# Holding a Tail and a Strand Face: A Minibinder for a Sulfur Carrier

How does a small helical protein hold a site that is partly greasy, partly charged and partly loop? Our target, the molybdopterin synthase sulfur carrier subunit from Actinomycetes, offers hydrophobic strand residues flanked by arginines, and a tail ending in two glycines.

The target sequence: MQVHFFAAARSAAGTAQLSVPLAELSSATLGALIEHLGQSLEGTTPSGLTLAQVMEQCSFLVNGARSDAQAPLQDTDRVDVLPPFAGG

The starting binder, 81 residues long: DASARRLISLATRLFDKNPEGYRRFWAIVDAFEEAQGGEDEEAIADLPEEDKKVARKAAENPDEFERIMEKWLRRALAEEQ

Here is the predicted structure of the unmutated complex.
């Protein structure tokens, strides 16, 4: 699937997008993708947050629909990683 | 800052009503930030034409960023009503 990162998630991931084959995941679920991304990408935000830490506060879209960790994935899916728009 | 609070409120409402609209909002913000960093037009090129215009306007008028984005969010919310 294609994963797109925005804002702090993009900074922490070190890229705006990347491709993750289902074969690399422990299961074909969004939760497995999130875990894989947090383990495989080692960048940090300017404030020092890892991608795993940033994603704890993120919402996720699978093909444009809000999804949770149990959402099934296919190799053709698009996943968007969307941080909250929050100030202090 | 009242401007930041208004943006937060509007963006939150947009995500509840139209998650794709919220994704578009973030795409514009990211394009604006890249343009501010001296990057070329690559981030802007991936946006729909109307969103490109907004990102360009914000990059040319950075002091007006919050006002420009507030107007965009209000229009996006009105379209979902």
């Amino acid at each position: 699937m294609q994963v797109h990162f925005f804002a702090a998630a993009r900074s922490a991931a070190g890229t705006a997008q990347l491709s993750v084959p289902l074969a690399e995941l422990s299961s074909a679920t969004l939760g497995a993708l999130i875990e894989h991304l947090g383990q495989s990408l080692e960048g940090t935000t300017p404030s020092g947050l890892t991608l795993a830490q940033v994603m704890e506060q993120c919402s996720f879209l699978v093909n444009g629909a809000r999804s949770d960790a149990q959402a099934p994935l296919q190799d053709t899916d698009r996943v968007d990683v969307l941080p909250p728009f929050a100030g202090g | 800052d009242a401007s930041a609070r208004r943006l937060i409120s509007l963006a939150t409402r947009l995500f509840d009503k139209n998650p794709e609209g919220y994704r578009r909002f973030w795409a514009i913000v990211d394009a604006f930030e890249e343009a501010q960093g001296g990057e070329d037009e690559e981030a802007i090129a991936d946006l729909p034409e109307e969103d490109k215009k907004v990102a360009r306007k914000a990059a040319e008028n950075p002091d007006e960023f919050e006002r420009i984005m507030e107007k965009w969010l209000r229009r996006a919310l009105a379209e979902e009503q």

Every structure and outcome here is computed, and none has been measured. Each candidate is built on the best design so far, the incumbent, and its substitutions carry forward only if it outperforms that design. Substitutions are always in the binder.

## The tail and the strand face

We begin with I8R/F15V/E20Q/F25I. Binder I8 lies along the target's tail, F85 to G87, while F15 meets target S59 and R66, E20 target G64, and F25 target F85. Predicted affinity decreases. R8 and I25 only graze target F85, suggesting a looser hold on its ring.

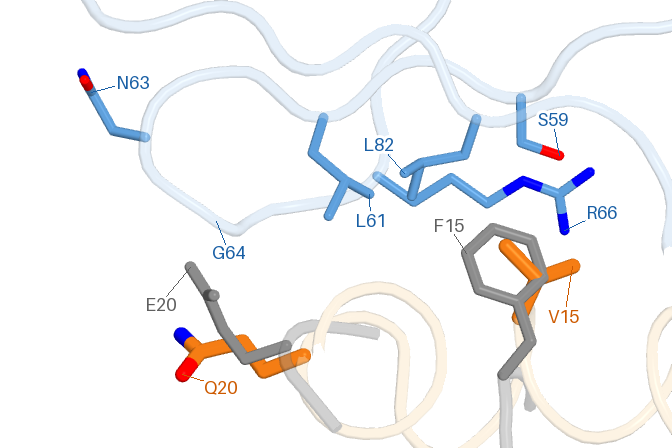
F15V and E20Q near target S59, G64 and R66, with old side chains gray, new ones orange and target residues blue. Each close-up shows one of several predicted models, with close polar atoms joined by dashes; some don't hold up in repeat predictions, and the text doesn't count them.

Next comes L7Q/E20R/R23D/D30T. Binder L7 touches target F85, R23 covers target F6, D80 and L82, and D30 bonds to target A7 and R10. This candidate underperforms in silico, in a different pose. T30 keeps the backbone hydrogen bond to A7 but loses the R10 salt bridge, and R20 and D23 find no stable partners. Target D80 may repel the new aspartate.

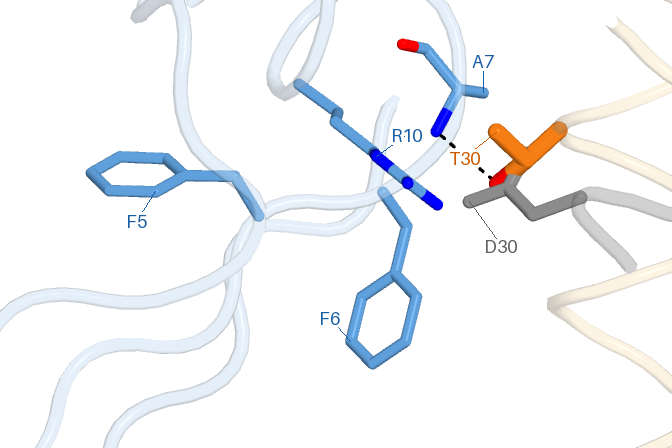
D30T beside target A7 and R10.

In I8Y/E20D/A27M/E34Q, the newly tested residues are A27, which brushes target F6, and E34, salt-bridged to target R10. Predicted binding is weaker. M27 settles against F6, but that apparently cannot repay the lost bridge and Y8's reduced coverage of the tail.

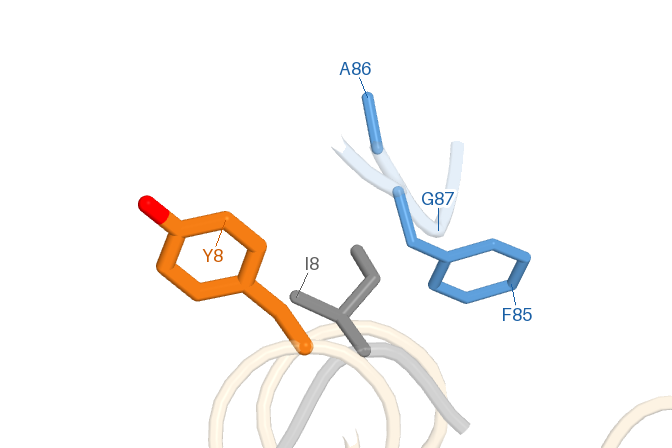
I8Y beside target F85, A86 and G87.

L7P/A11S/F15I/A27V changes two neighbors of target F85, L7 and A11, and two residues facing the strands. Predicted affinity drops. S11 gains a hydrogen bond to the F85 backbone, yet binder positions 7 and 8 both release that residue. Proline plausibly distorts the first helix.

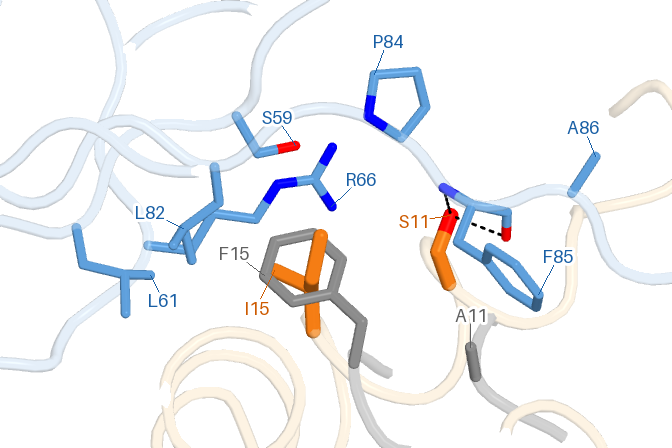
F15I and A11S near target S59, R66 and F85.

## The central patch and its charged rim

E20Y/R23Y/F25I/E34V alters the second helix where it meets target G64, D80, F85 and R10. Predicted binding is far weaker, and the binder cannot be placed reliably. Removing three charges may spoil the match to the rim, but we have no contacts to check.

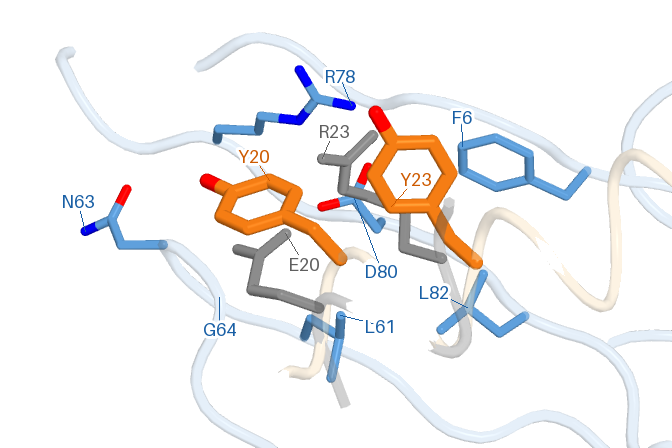
R23Y and E20Y near target G64, D80 and L82.

Now consider Y22L/D30Y. Binder Y22 rests on target L82 and F85 and hydrogen-bonds to the tail's backbone, while D30 pairs with target R10. The candidate underperforms badly in silico, leaving its pose uncertain. Losing either the ring or the acid could be responsible.

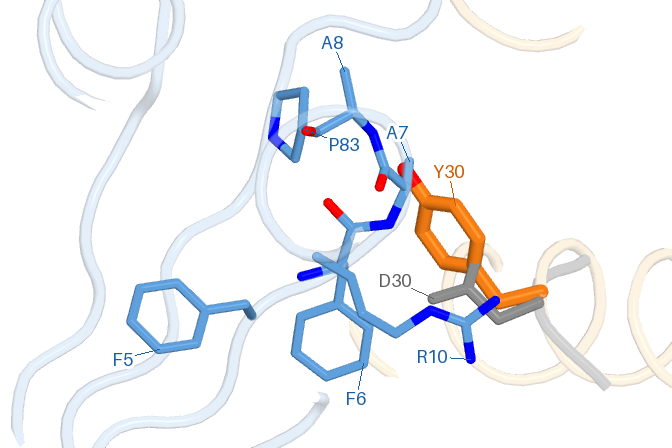
D30Y, overlaid on the incumbent's pose, near target A7 and R10.

L7R/P19S/E20T/R23M replaces P19, which sits against target L61 and R66, along with residues touching target F85, G64 and D80. Predicted affinity falls steeply, and no dependable complex emerges. Polar groups at positions 7 and 19 may suit their hydrophobic neighbors poorly.

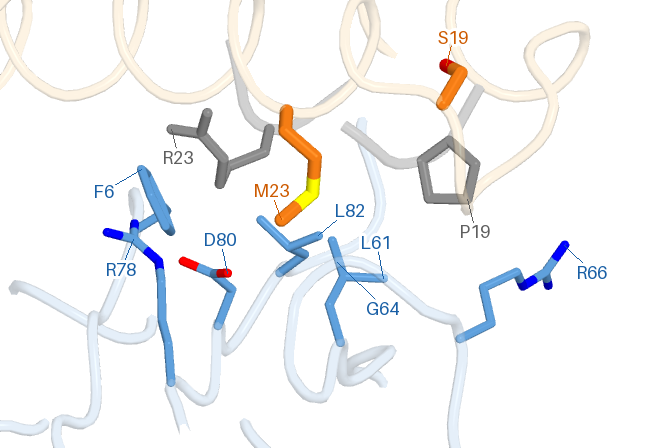
R23M and P19S, overlaid on the incumbent's pose, near target L61 and D80.

I8A/E20G/W26N/E34D shortens four side chains, including W26, which spans target F6, A7 and F85 and hydrogen-bonds to the backbone of target P83. Predicted binding weakens greatly, with no trustworthy placement. Asparagine probably leaves much of the indole's space empty, although that substitution is not isolated.

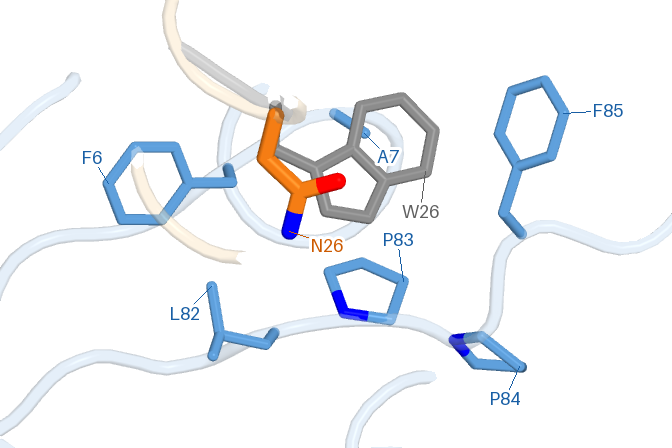
W26N, overlaid on the incumbent's pose, among target F6, P83 and F85.

With A11G/F15W/R23N/F25W, we alter two partners of target F85, plus those of target S59 and D80. Predicted affinity decreases sharply and the pose is unresolved. Glycine may loosen the helix, the tryptophans may crowd the interface, and asparagine lacks arginine's reach.

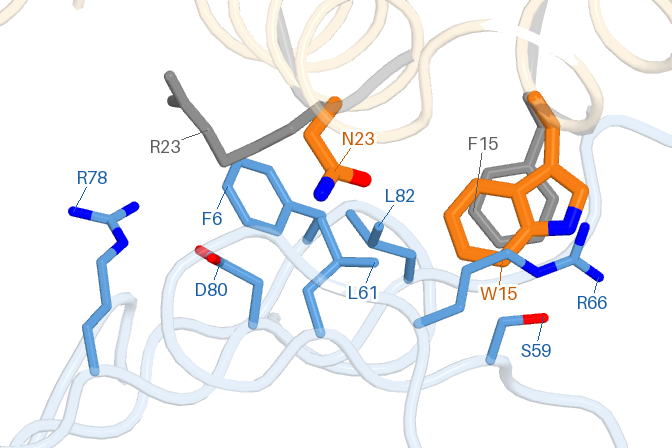
R23N and F15W, overlaid on the incumbent's pose, near target S59, R66 and D80.

D16N/P19V/E20F/R23K involves D16, salt-bridged to target R66, and residues facing target L61, G64 and D80. It underperforms by a wide margin in silico. Without a reliable structure, we can say only that retaining a positive charge at 23 does not rescue this combination.

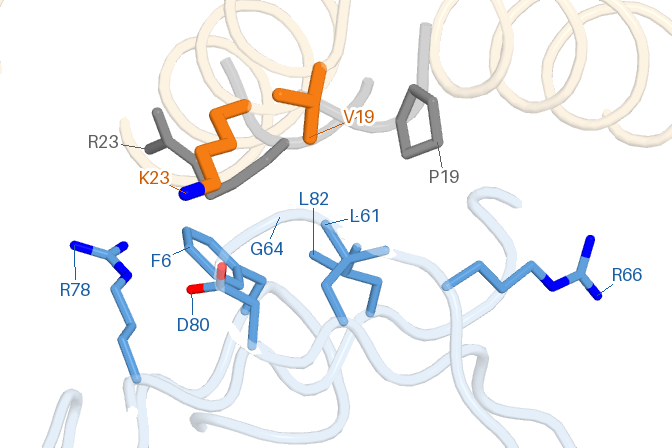
R23K and P19V near target L61, R66 and D80.

In L7M/E20L/A27K/D30K, the outgoing residues face target F85, G64, F6 and R10, respectively. Predicted binding is much weaker, with no settled arrangement. A likely contributor is lysine's positive charge where an acid had paired with R10.

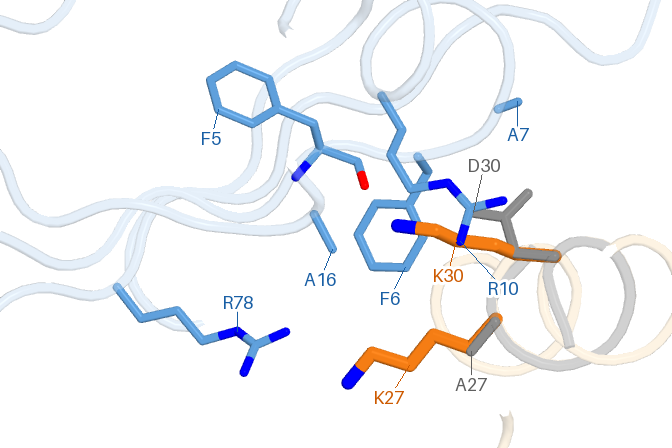
D30K and A27K, overlaid on the incumbent's pose, near target F6 and R10.

## The G64 loop and the tail's backbone

A4R/T12R/F15L/E20R changes A4 and T12, which lack lasting target contacts, F15 against target S59 and R66, and E20 against target G64. Predicted affinity increases, making this the incumbent. R4 reaches target G87, L15 preserves the old packing, R20 hydrogen-bonds to the backbone of target N63, and R12 stays free. Binder R23 also gains a salt bridge to target D80. These additions plausibly help together, since E20R made no stable contact in its earlier combination.

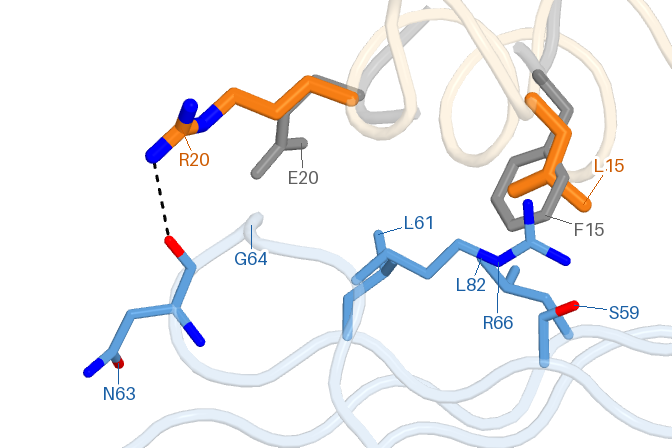
F15L and E20R near target S59, N63, G64 and R66.

On that background we test L15D/Y22M/F25L/E34Q, at residues contacting target S59, L82, F85 and R10, respectively. Predicted affinity plunges, and the binder's position becomes uncertain. Possible costs include placing a charge at a packing position and removing two aromatic rings.

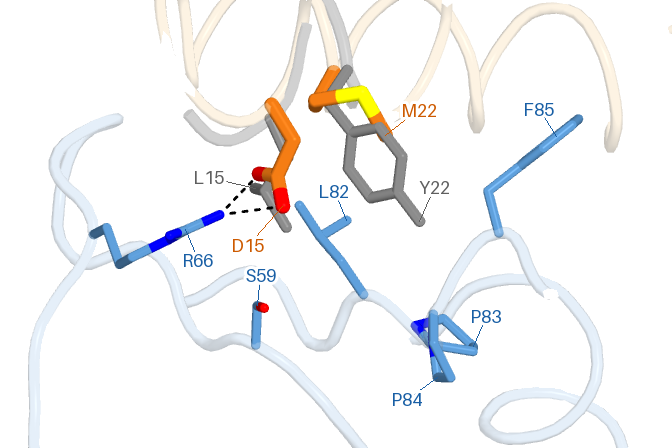
Y22M and L15D near target S59, R66, L82 and P83.

Y22F/G37R removes the hydroxyl that bonds to the backbone of target P83 and F85, and replaces a glycine with no regular partner. The candidate outperforms in silico, and both substitutions carry forward. F22 still rests on target L82, which suggests that the ring matters more than the hydroxyl. R37 sits near the like charge of target R10, so the contacts do not explain the gain.

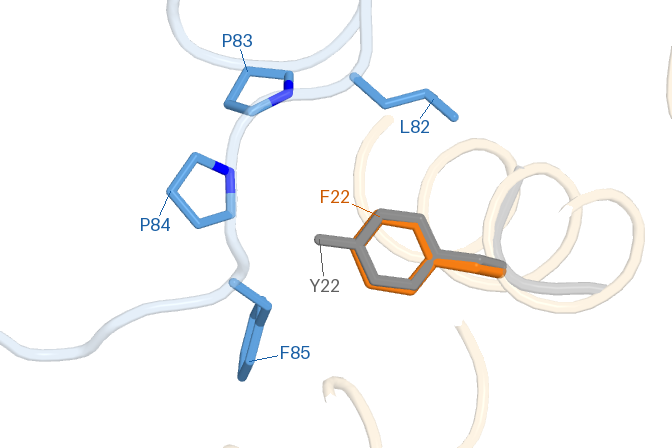
Y22F beside target L82, P83 and F85.

## The flanking arginines and the residues between them

I8A/E34D/K57R/D63A trims I8, against target F85 and A86, and E34, paired with target R10. Binder K57 and D63 have no persistent target contacts. Predicted binding is stronger, and this becomes the incumbent. A8 and D34 keep their predecessors' contacts, while binder D46 gains a possibly helpful salt bridge to target R78. Tolerance of I8A and E34D here points to W26N or E20G in their earlier combination.

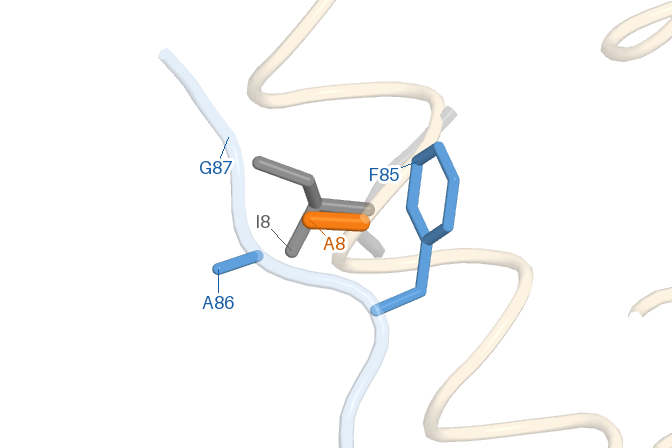
I8A beside target F85 and A86.

D16E/E49D lengthens the acid paired with target R66 and shortens one outside the interface. Predicted affinity is essentially unchanged, so the incumbent stays. E16 merely skims R66 and binder D46 loses its bridge, suggesting that neither pairing is decisive.

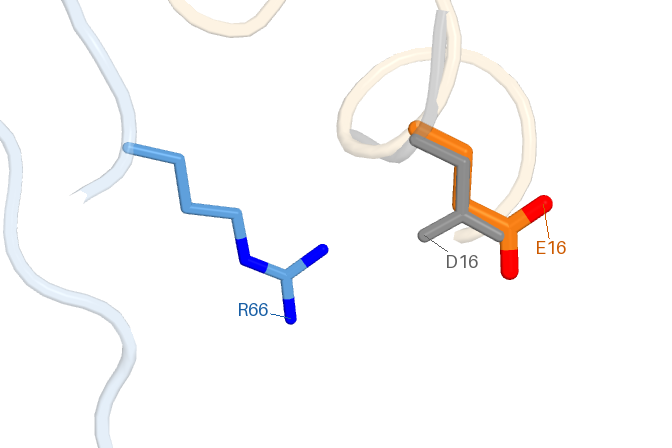
D16E beside target R66.

L7I/D16P/W26V/V29W alters partners of target F85 and R66, the central tryptophan, and a valine just within reach of F85. Predicted binding weakens. I7 and W29 meet F85, but V26 retains only target F6 and L82, and the salt bridges from binder positions 16 and 30 disappear. A tryptophan one turn along seems unable to offset these losses.

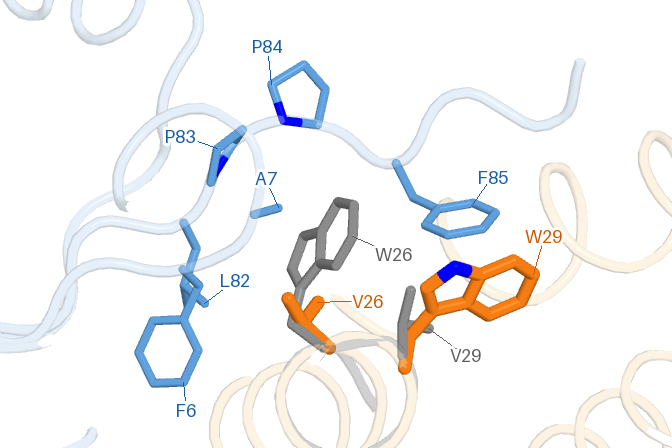
W26V and V29W near target F6, L82 and F85.

R4Y/L15F/R23I/F25L replaces two residues on the tail, the leucine against target S59, and the arginine paired with target D80. It underperforms heavily in silico. All four new residues make contact, and Y4 hydrogen-bonds to the backbone of target A86. However, the salt bridges to target D80 and R78 are gone, as is binder A8's contact with target F85, which may explain part of the decline.

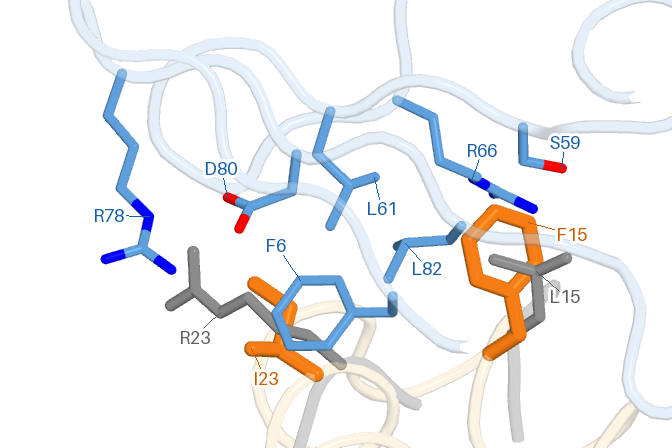
R23I and L15F near target S59, L61, D80 and L82.

R20N/R23N/F25I/D30A changes the partners of target N63, D80, F85 and R10. Predicted affinity decreases greatly, and no credible pose remains. Giving up charge pairing at both D80 and R10 is a plausible cause.

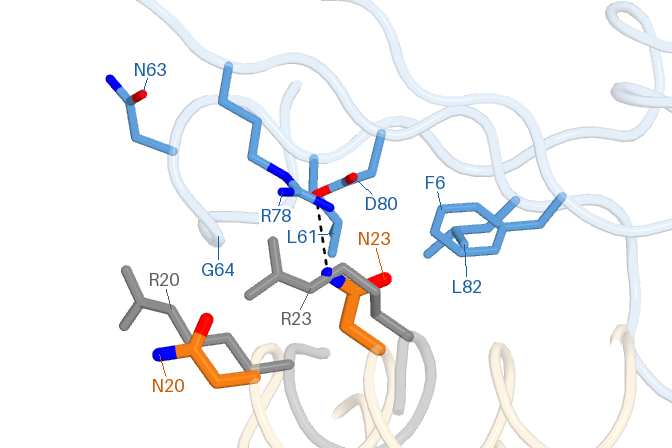
R23N and R20N near target N63, R78 and D80.

## The whole interface

The best design carries A4R/I8A/T12R/F15L/E20R/Y22F/E34D/G37R/K57R/D63A. Its predicted binding is far stronger than the starting design's, and its interface is modelled with confidence.

Its sequence: DASRRRLASLARRLLDKNPRGFRRFWAIVDAFEDAQRGEDEEAIADLPEEDKKVARRAAENPAEFERIMEKWLRRALAEEQ

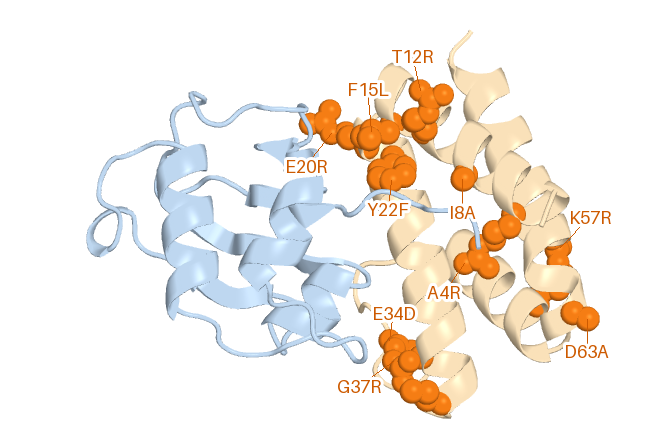
The whole complex, with the target pale blue, the binder pale orange and side chains that differ from the start as orange spheres.

So what does this target want? Because substitutions come in groups, the preferences at single positions are inferences. The predictions favor a hydrophobic cradle for target F85, built from binder L7, A8, A11, F25 and W26, with R4 reaching along the tail. They favor tryptophan at 26, linking the tail to target F6, and an aromatic ring at 22 over target L82, with no hydroxyl required. Binder L15 and P19 cover target S59 and L61.

Around that core, the predictions favor arginine at 23 for target D80, arginine at 20 for the backbone of target N63, and acids at 30 and 34 for target R10. At 16, near target R66, either acid appears acceptable.

They disfavor combinations that put proline in the first helix, shrink the aromatics at 22, 25 or 26 to nonaromatic side chains, replace R23, or remove the acids facing target R10.